An arginine, lying on a helix apart from the rest of the site, marked one edge of the surface addressed here on ribosomal RNA large subunit methyltransferase H from Bacillota. The remainder was mostly a single helix, running from glycine and alanine through leucine to a stretch rich in charged side chains. The binder was an 80-residue minibinder. All structures and effects on binding were estimates from structure prediction, and none was measured.

Target sequence: MMHVHLIYVGEFSANYFAGAQSEYEKRLSGFAKVVSHPIKESPLPEKPAGGAIALALEKEATQILDVLGKLSACYKMSLCIEGRELSSLGLAQLMEDLPHQGYSSVAFAIGSSYGLSDRVVSACDRQLSFSKMTFPHQLMRVILTEQIYRAFSINAGRAYHK

Starting binder: HKLKKKLKKLIKKLKNQIKDLIEVIIESIELIKDVIKKGGGNKKNLIKLIKIVIKIIITEIIEIIKTIIKIIKVIKKILQ

This is the structural model for those sequences.
Amino acid sequence: MMHVHLIYVGEFSANYFAGAQSEYEKRLSGFAKVVSHPIKESPLPEKPAGGAIALALEKEATQILDVLGKLSACYKMSLCIEGRELSSLGLAQLMEDLPHQGYSSVAFAIGSSYGLSDRVVSACDRQLSFSKMTFPHQLMRVILTEQIYRAFSINAGRAYHK
Amino acid sequence: HKLKKKLKKLIKKLKNQIKDLIEVIIESIELIKDVIKKGGGNKKNLIKLIKIVIKIIITEIIEIIKTIIKIIKVIKKILQ
């Protein structure tokens, strides 16, 4: 059974994000062991200077790298807009291939609204993008979880993906 | 009058930039100390962090220098 690690910065600001996340995590738990790793978001003022933003990302990166460094036999993916796009079928194929490549777990790292430090990106095996469009990062967390569930559903031959 | 108002805004911007730089330096030292305190860590990762911190600090200094240059230009126009 595959372990799926969700590493994310910050908390949901609205109950509807938390509700949606909980639903797809429940569905995903039928296929995989889901492990959540919340990362404390570094506080920033309303109009932060570039240096403050960059340092906040490095503080978050230190926590993310600590989590990633403790995972064995783990394929690591970072979500970033500059990453490579995958179709739902592409993600399903990637997930199906991981055990054959010697991985027992997969990790997805999701940054704050300001993104992820290059240290995190460099520590990951793949940079994943959903779209060239920009989405709120909390919604992206929900979308990621749904797409992981969709990938497992495809591999199990279920009719969820049409 | 327009130039004097612009000068006042630039000086305020400079003061804020210097305050931000000082805070970035202090917080960066604390971050590096925390990473070192964890010990036995990846030497390569620590070196990457230090390089990133240095780049952040240099970038902030360059922005301060740009603001100082703008202030000097405005002062020259006021004195003409």

At the outset, the binder's first helix placed Val24 on target Gly51, Glu27 on Leu55 and Lys59, and Leu31 on Glu58 and Lys59. Its second helix met target Arg119 through Lys48, Leu49 and Ile52, and reached Gly51 through Ile56 and Glu60. Each round began from the running best and was compared with it.

In round 1, Lys48→Glu improved predicted binding. Both side chains, on the binder's second helix, rested against target Arg119, and no salt bridge appeared. The gain probably came from removing a positive charge beside the arginine. Glu48 was carried forward.

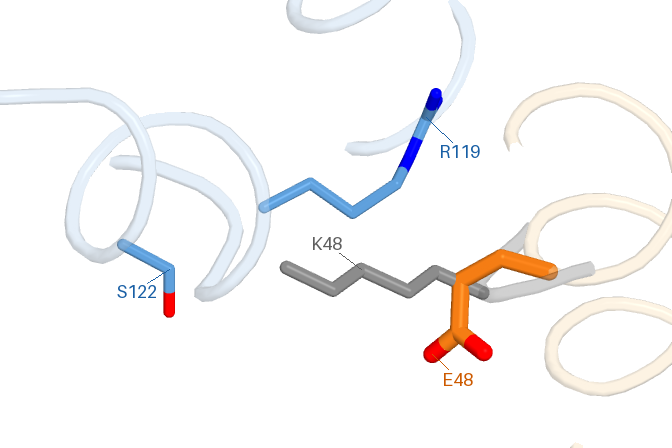
Lys48→Glu near target Arg119 and Ser122, with the old side chain in gray, the new one in orange and target residues in blue. Dashes in these pictures mark polar contacts in a single prediction; some don't hold up in repeat predictions, and the text doesn't count them.

Bearing Ile52→Ser in round 2, the binder was predicted to bind more strongly. Isoleucine, one turn further along that helix, had touched both target Glu58 and Arg119, whereas serine met only Glu58. A small polar group may have suited these charged neighbors better than a branched hydrocarbon. Ser52 joined the running best.

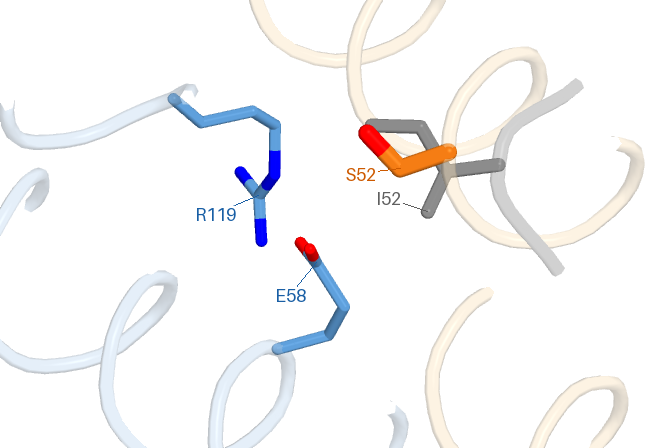
Ile52→Ser with target Glu58 and Arg119.

The computed outcome of Asp20→Ser in round 3 was essentially no change. Either residue, on the first helix, only grazed Ala49 in a target loop, suggesting that the charge mattered little at this margin. Asp20 stayed.

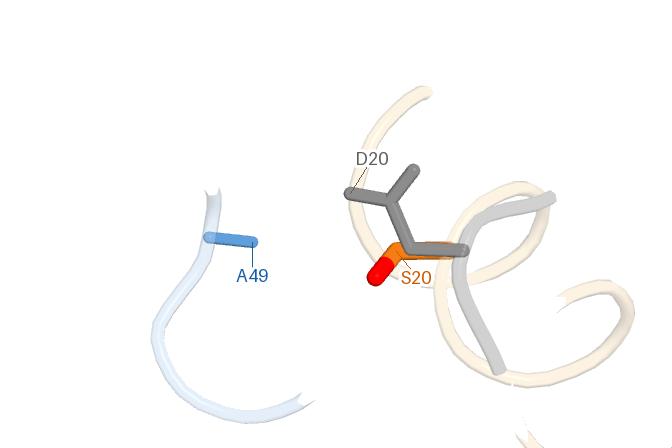
Asp20→Ser beside target Ala49.

The model suggested that Glu48→Gly, in round 4, had little effect on recognition. Glycine gave up most of the contact with target Arg119 at no evident cost, consistent with the earlier gain arising from the loss of lysine. Glu48 was retained.

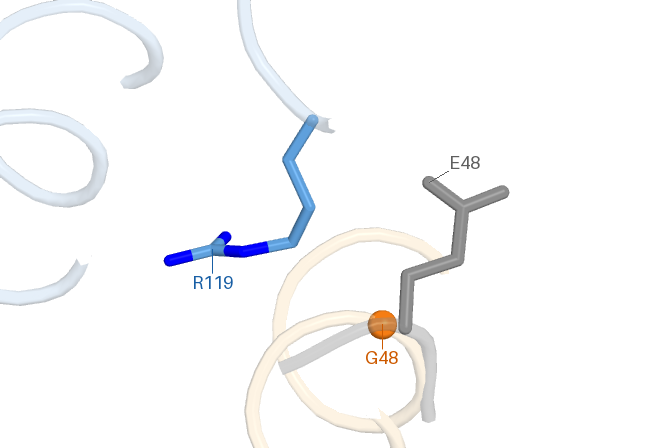
Glu48→Gly beside target Arg119.

With Asn45→Gln + Glu60→Met in round 5, predicted binding improved. On the second helix, Asn45 had merely brushed target Arg119, while the longer glutamine settled against Leu65. Met60 still lay on target Gly51 but lacked the glutamate's hydrogen bond to its backbone. A nonpolar chain could plausibly cover glycine without the cost of burying a charge, although neither substitution was tested alone. Both were kept.

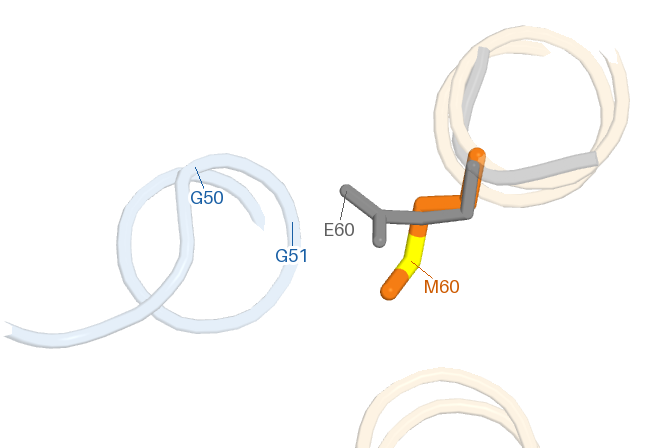
Glu60→Met near target Gly50 and Gly51.

Carrying Gly40→Thr + Gly41→Leu in round 6, the binder was expected to hold the target more tightly. Neither glycine in this binder loop had made a lasting contact. Thr40 now lay against target Asp66 and Leu41 against Thr62, while binder Leu31 lost touch with Glu58. The pair probably helped by extending the interface along the target helix, and perhaps by stiffening the loop. Both entered the running best.

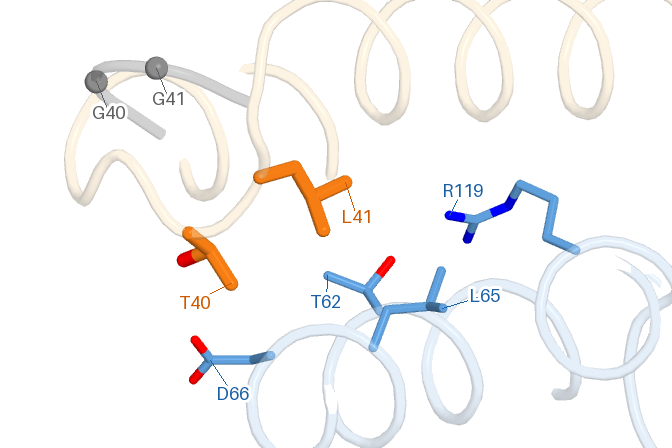
Gly40→Thr + Gly41→Leu with target Thr62, Leu65, Asp66 and Arg119, the old binder laid onto the new pose.

The predicted outcome of Val24→Ala + Leu49→Val in round 7 was a large loss. Binder Val24 had by then come to rest on target Leu55, and Leu49 lay against Arg119. The variant could not be placed on the target with confidence, so its contacts were unknown. Trimming a nonpolar side chain on each helix may have removed too much support, and the pair was discarded.

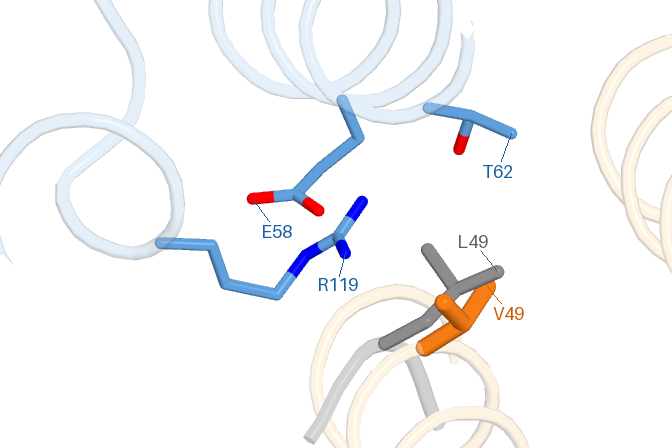
Leu49→Val near target Glu58, Thr62 and Arg119.

In round 8, the model indicated that Gln45→Leu + Leu49→Asn severely hindered recognition. Gln45 had retained only a light touch on target Leu65 and Arg119, and leucine made firmer contact with Leu65. Asn49, however, only skimmed Thr62 and Arg119, and binder Thr40 left Asp66. Asparagine may have been a poor replacement for leucine against the arginine's aliphatic stem, but the two effects could not be separated. Neither substitution was kept.

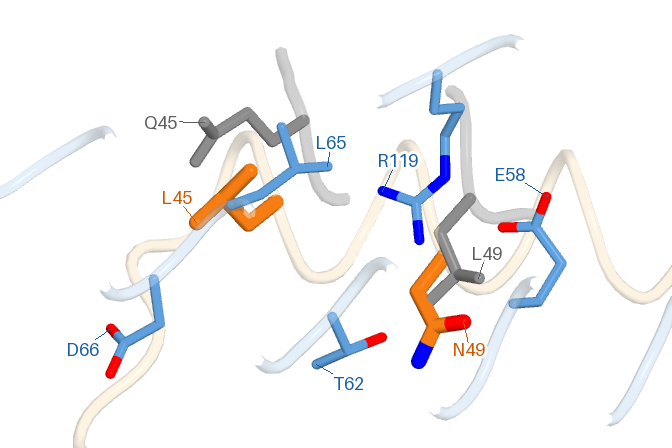
Gln45→Leu + Leu49→Asn with target Glu58, Thr62, Leu65, Asp66 and Arg119.

When it came to Glu27→Trp in round 9, predicted binding worsened. The glutamate on the first helix had formed a salt bridge with target Lys59. Tryptophan made only glancing contact with Leu55, and binder Val24 lost its hold on that leucine. The ring apparently offered nothing to replace the charge pair, and Glu27 remained.

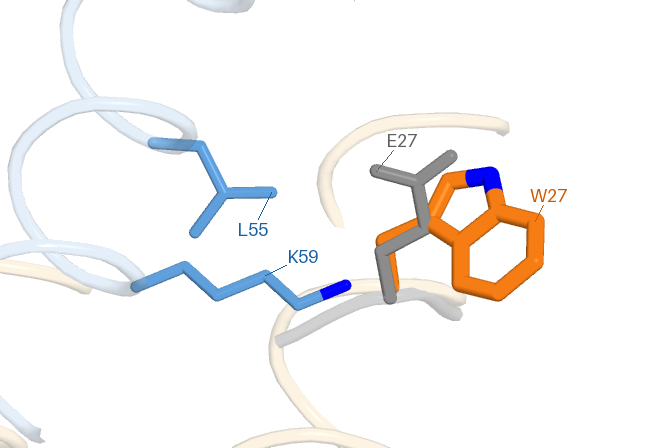
Glu27→Trp with target Leu55 and Lys59.

Bearing Val24→Phe + Thr40→Gln in round 10, the binder was computed to bind less strongly. Phe24 spread over target Gly51 and Ala54 as well as Leu55, and Gln40 preserved the loop contact with Asp66. Binder Glu27 gained contact with Leu55 and Leu31 with Glu58, and Gln45 formed a hydrogen bond to the backbone of Leu65. Meanwhile, binder Asp20, Ser52 and Ile56 came away from Ala49, Glu58 and Gly51, respectively. The ring may have shifted how the helices sat, though a contribution from Gln40 could not be excluded. The pair was dropped.

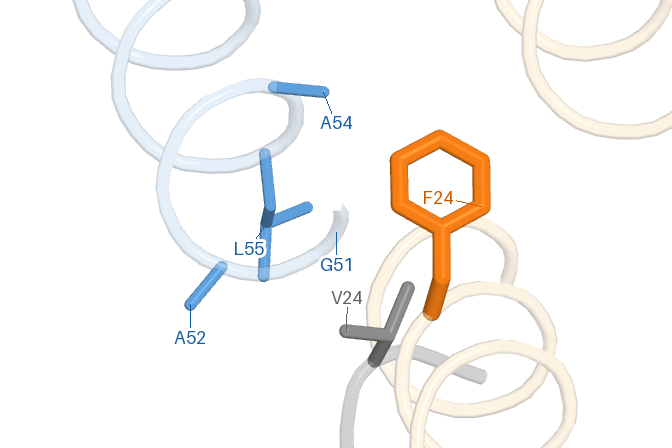
Val24→Phe with target Gly51, Ala52, Ala54 and Leu55.

In round 11, the modelled outcome of Ser28→Gly was no appreciable change. Both residues, on the first helix, lay at the fringe of target Leu55, and binder Leu31 regained contact with Glu58. The hydroxyl seemed dispensable, but Ser28 stayed in the running best.

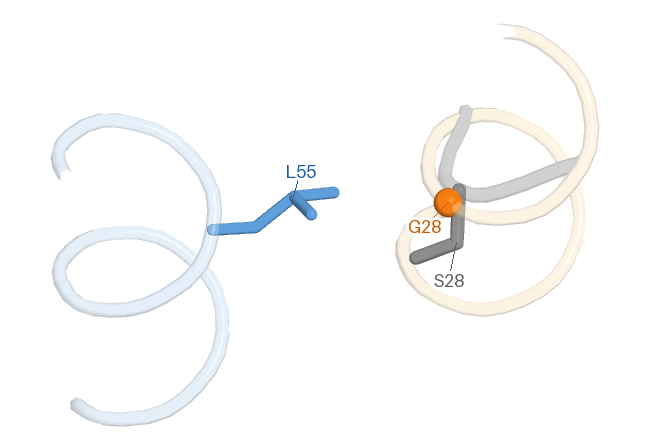
Ser28→Gly beside target Leu55.

The model suggested that Ser28→Tyr, in round 12, greatly impaired recognition. Where serine had lightly touched target Leu55, tyrosine left the binder without a reliable placement. Since glycine had been tolerated, the likeliest explanation was a lack of room for an aromatic ring. The substitution was not adopted.

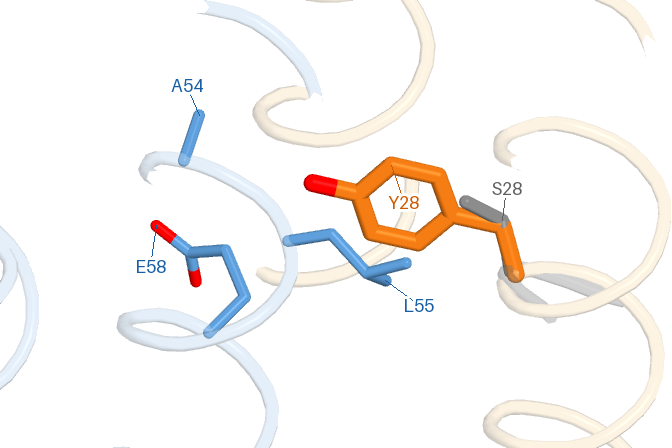
Ser28→Tyr near target Ala54, Leu55 and Glu58.

As for Glu48→Gln in round 13, predicted binding stayed about where it was. The neutral amide leaned on target Arg119 as the acid had, again implying that a negative charge was unnecessary here. Glu48 was left in place.

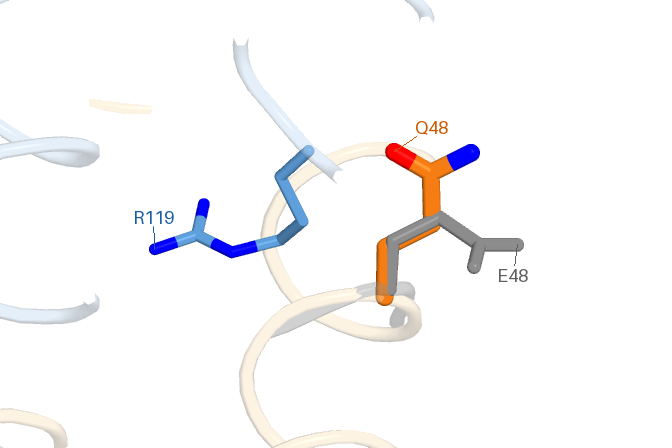
Glu48→Gln beside target Arg119.

With Leu31→Met + Leu49→Phe in round 14, the binder was predicted to bind far less strongly. Leu31 had covered target Lys59 and Thr62, whereas methionine lay on Leu55, Glu58 and Lys59. Phe49 still met Arg119. Binder Glu27 and Ile56 gained contact with Leu55, but Thr40 parted from Asp66. The packing may have drifted away from the loop end of the interface, although the contacts did not readily explain so large a loss or assign it to either substitution. Both leucines were retained.

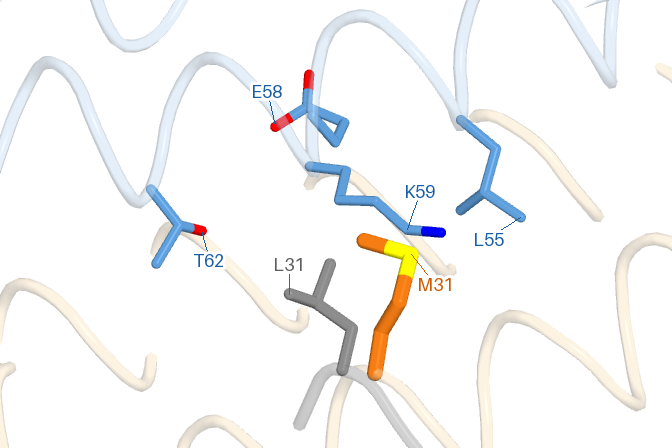
Leu31→Met with target Leu55, Glu58, Lys59 and Thr62.

The expected outcome of Thr59→Asn in round 15 was little or no change. This position on the binder's second helix had no persistent target contact with either side chain, which probably explained the tolerance. Thr59 stayed.

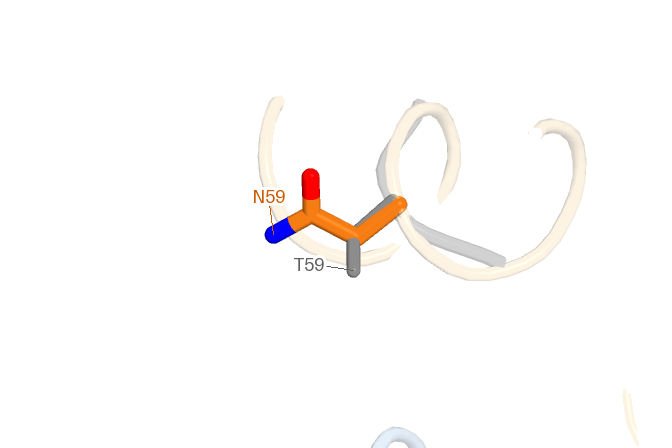
Thr59→Asn, with no target residue close enough to be drawn.

In round 16, the model indicated that Lys51→Arg left recognition much as it was. The exchange conserved a positive charge on the second helix, and neither residue engaged the target steadily. Lys51 was kept.

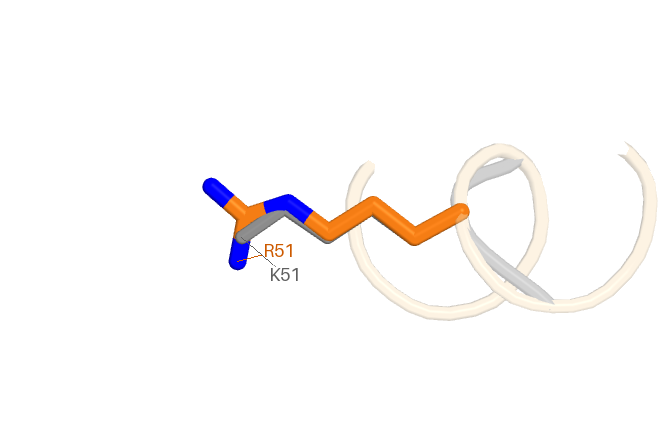
Lys51→Arg, with no target residue near enough to be shown.

The best design overall was that of round 6, carrying Gly40→Thr + Gly41→Leu + Asn45→Gln + Lys48→Glu + Ile52→Ser + Glu60→Met. Its predicted binding was far better than that of the starting binder, and its interface was modelled with confidence.

Final binder: HKLKKKLKKLIKKLKNQIKDLIEVIIESIELIKDVIKKGTLNKKQLIELIKSVIKIIITMIIEIIKTIIKIIKVIKKILQ

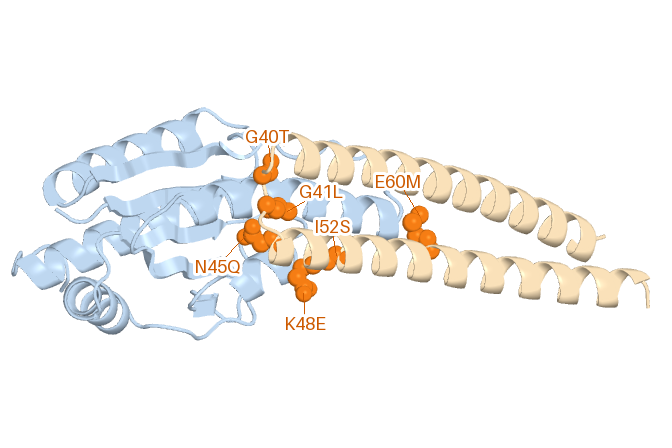
The whole final complex, with the target in pale blue, the binder in pale orange and side chains that differ from the start as orange spheres.

Taken together, the predictions favored moderately sized nonpolar side chains along the target helix: binder Val24 on Leu55, Leu31 on Lys59 and Thr62, Ile56 on Gly51 and Ala54, and Met60 on Gly51. They also favored an acid at binder position 27 to pair with Lys59, a small polar residue at 52 against Glu58, and the Thr40 and Leu41 loop pair reaching Asp66 and Thr62. Beside target Arg119, glutamate, glutamine and glycine served about equally at position 48, where lysine was disfavored. Leu49 appeared worth preserving, since every variant replacing it fared far worse in the predictions, though always alongside a second substitution. Bulky aromatic residues were best avoided at binder positions 27 and 28, and possibly at 24 and 49, while the substitutions tried at 20, 51 and 59 made little computed difference.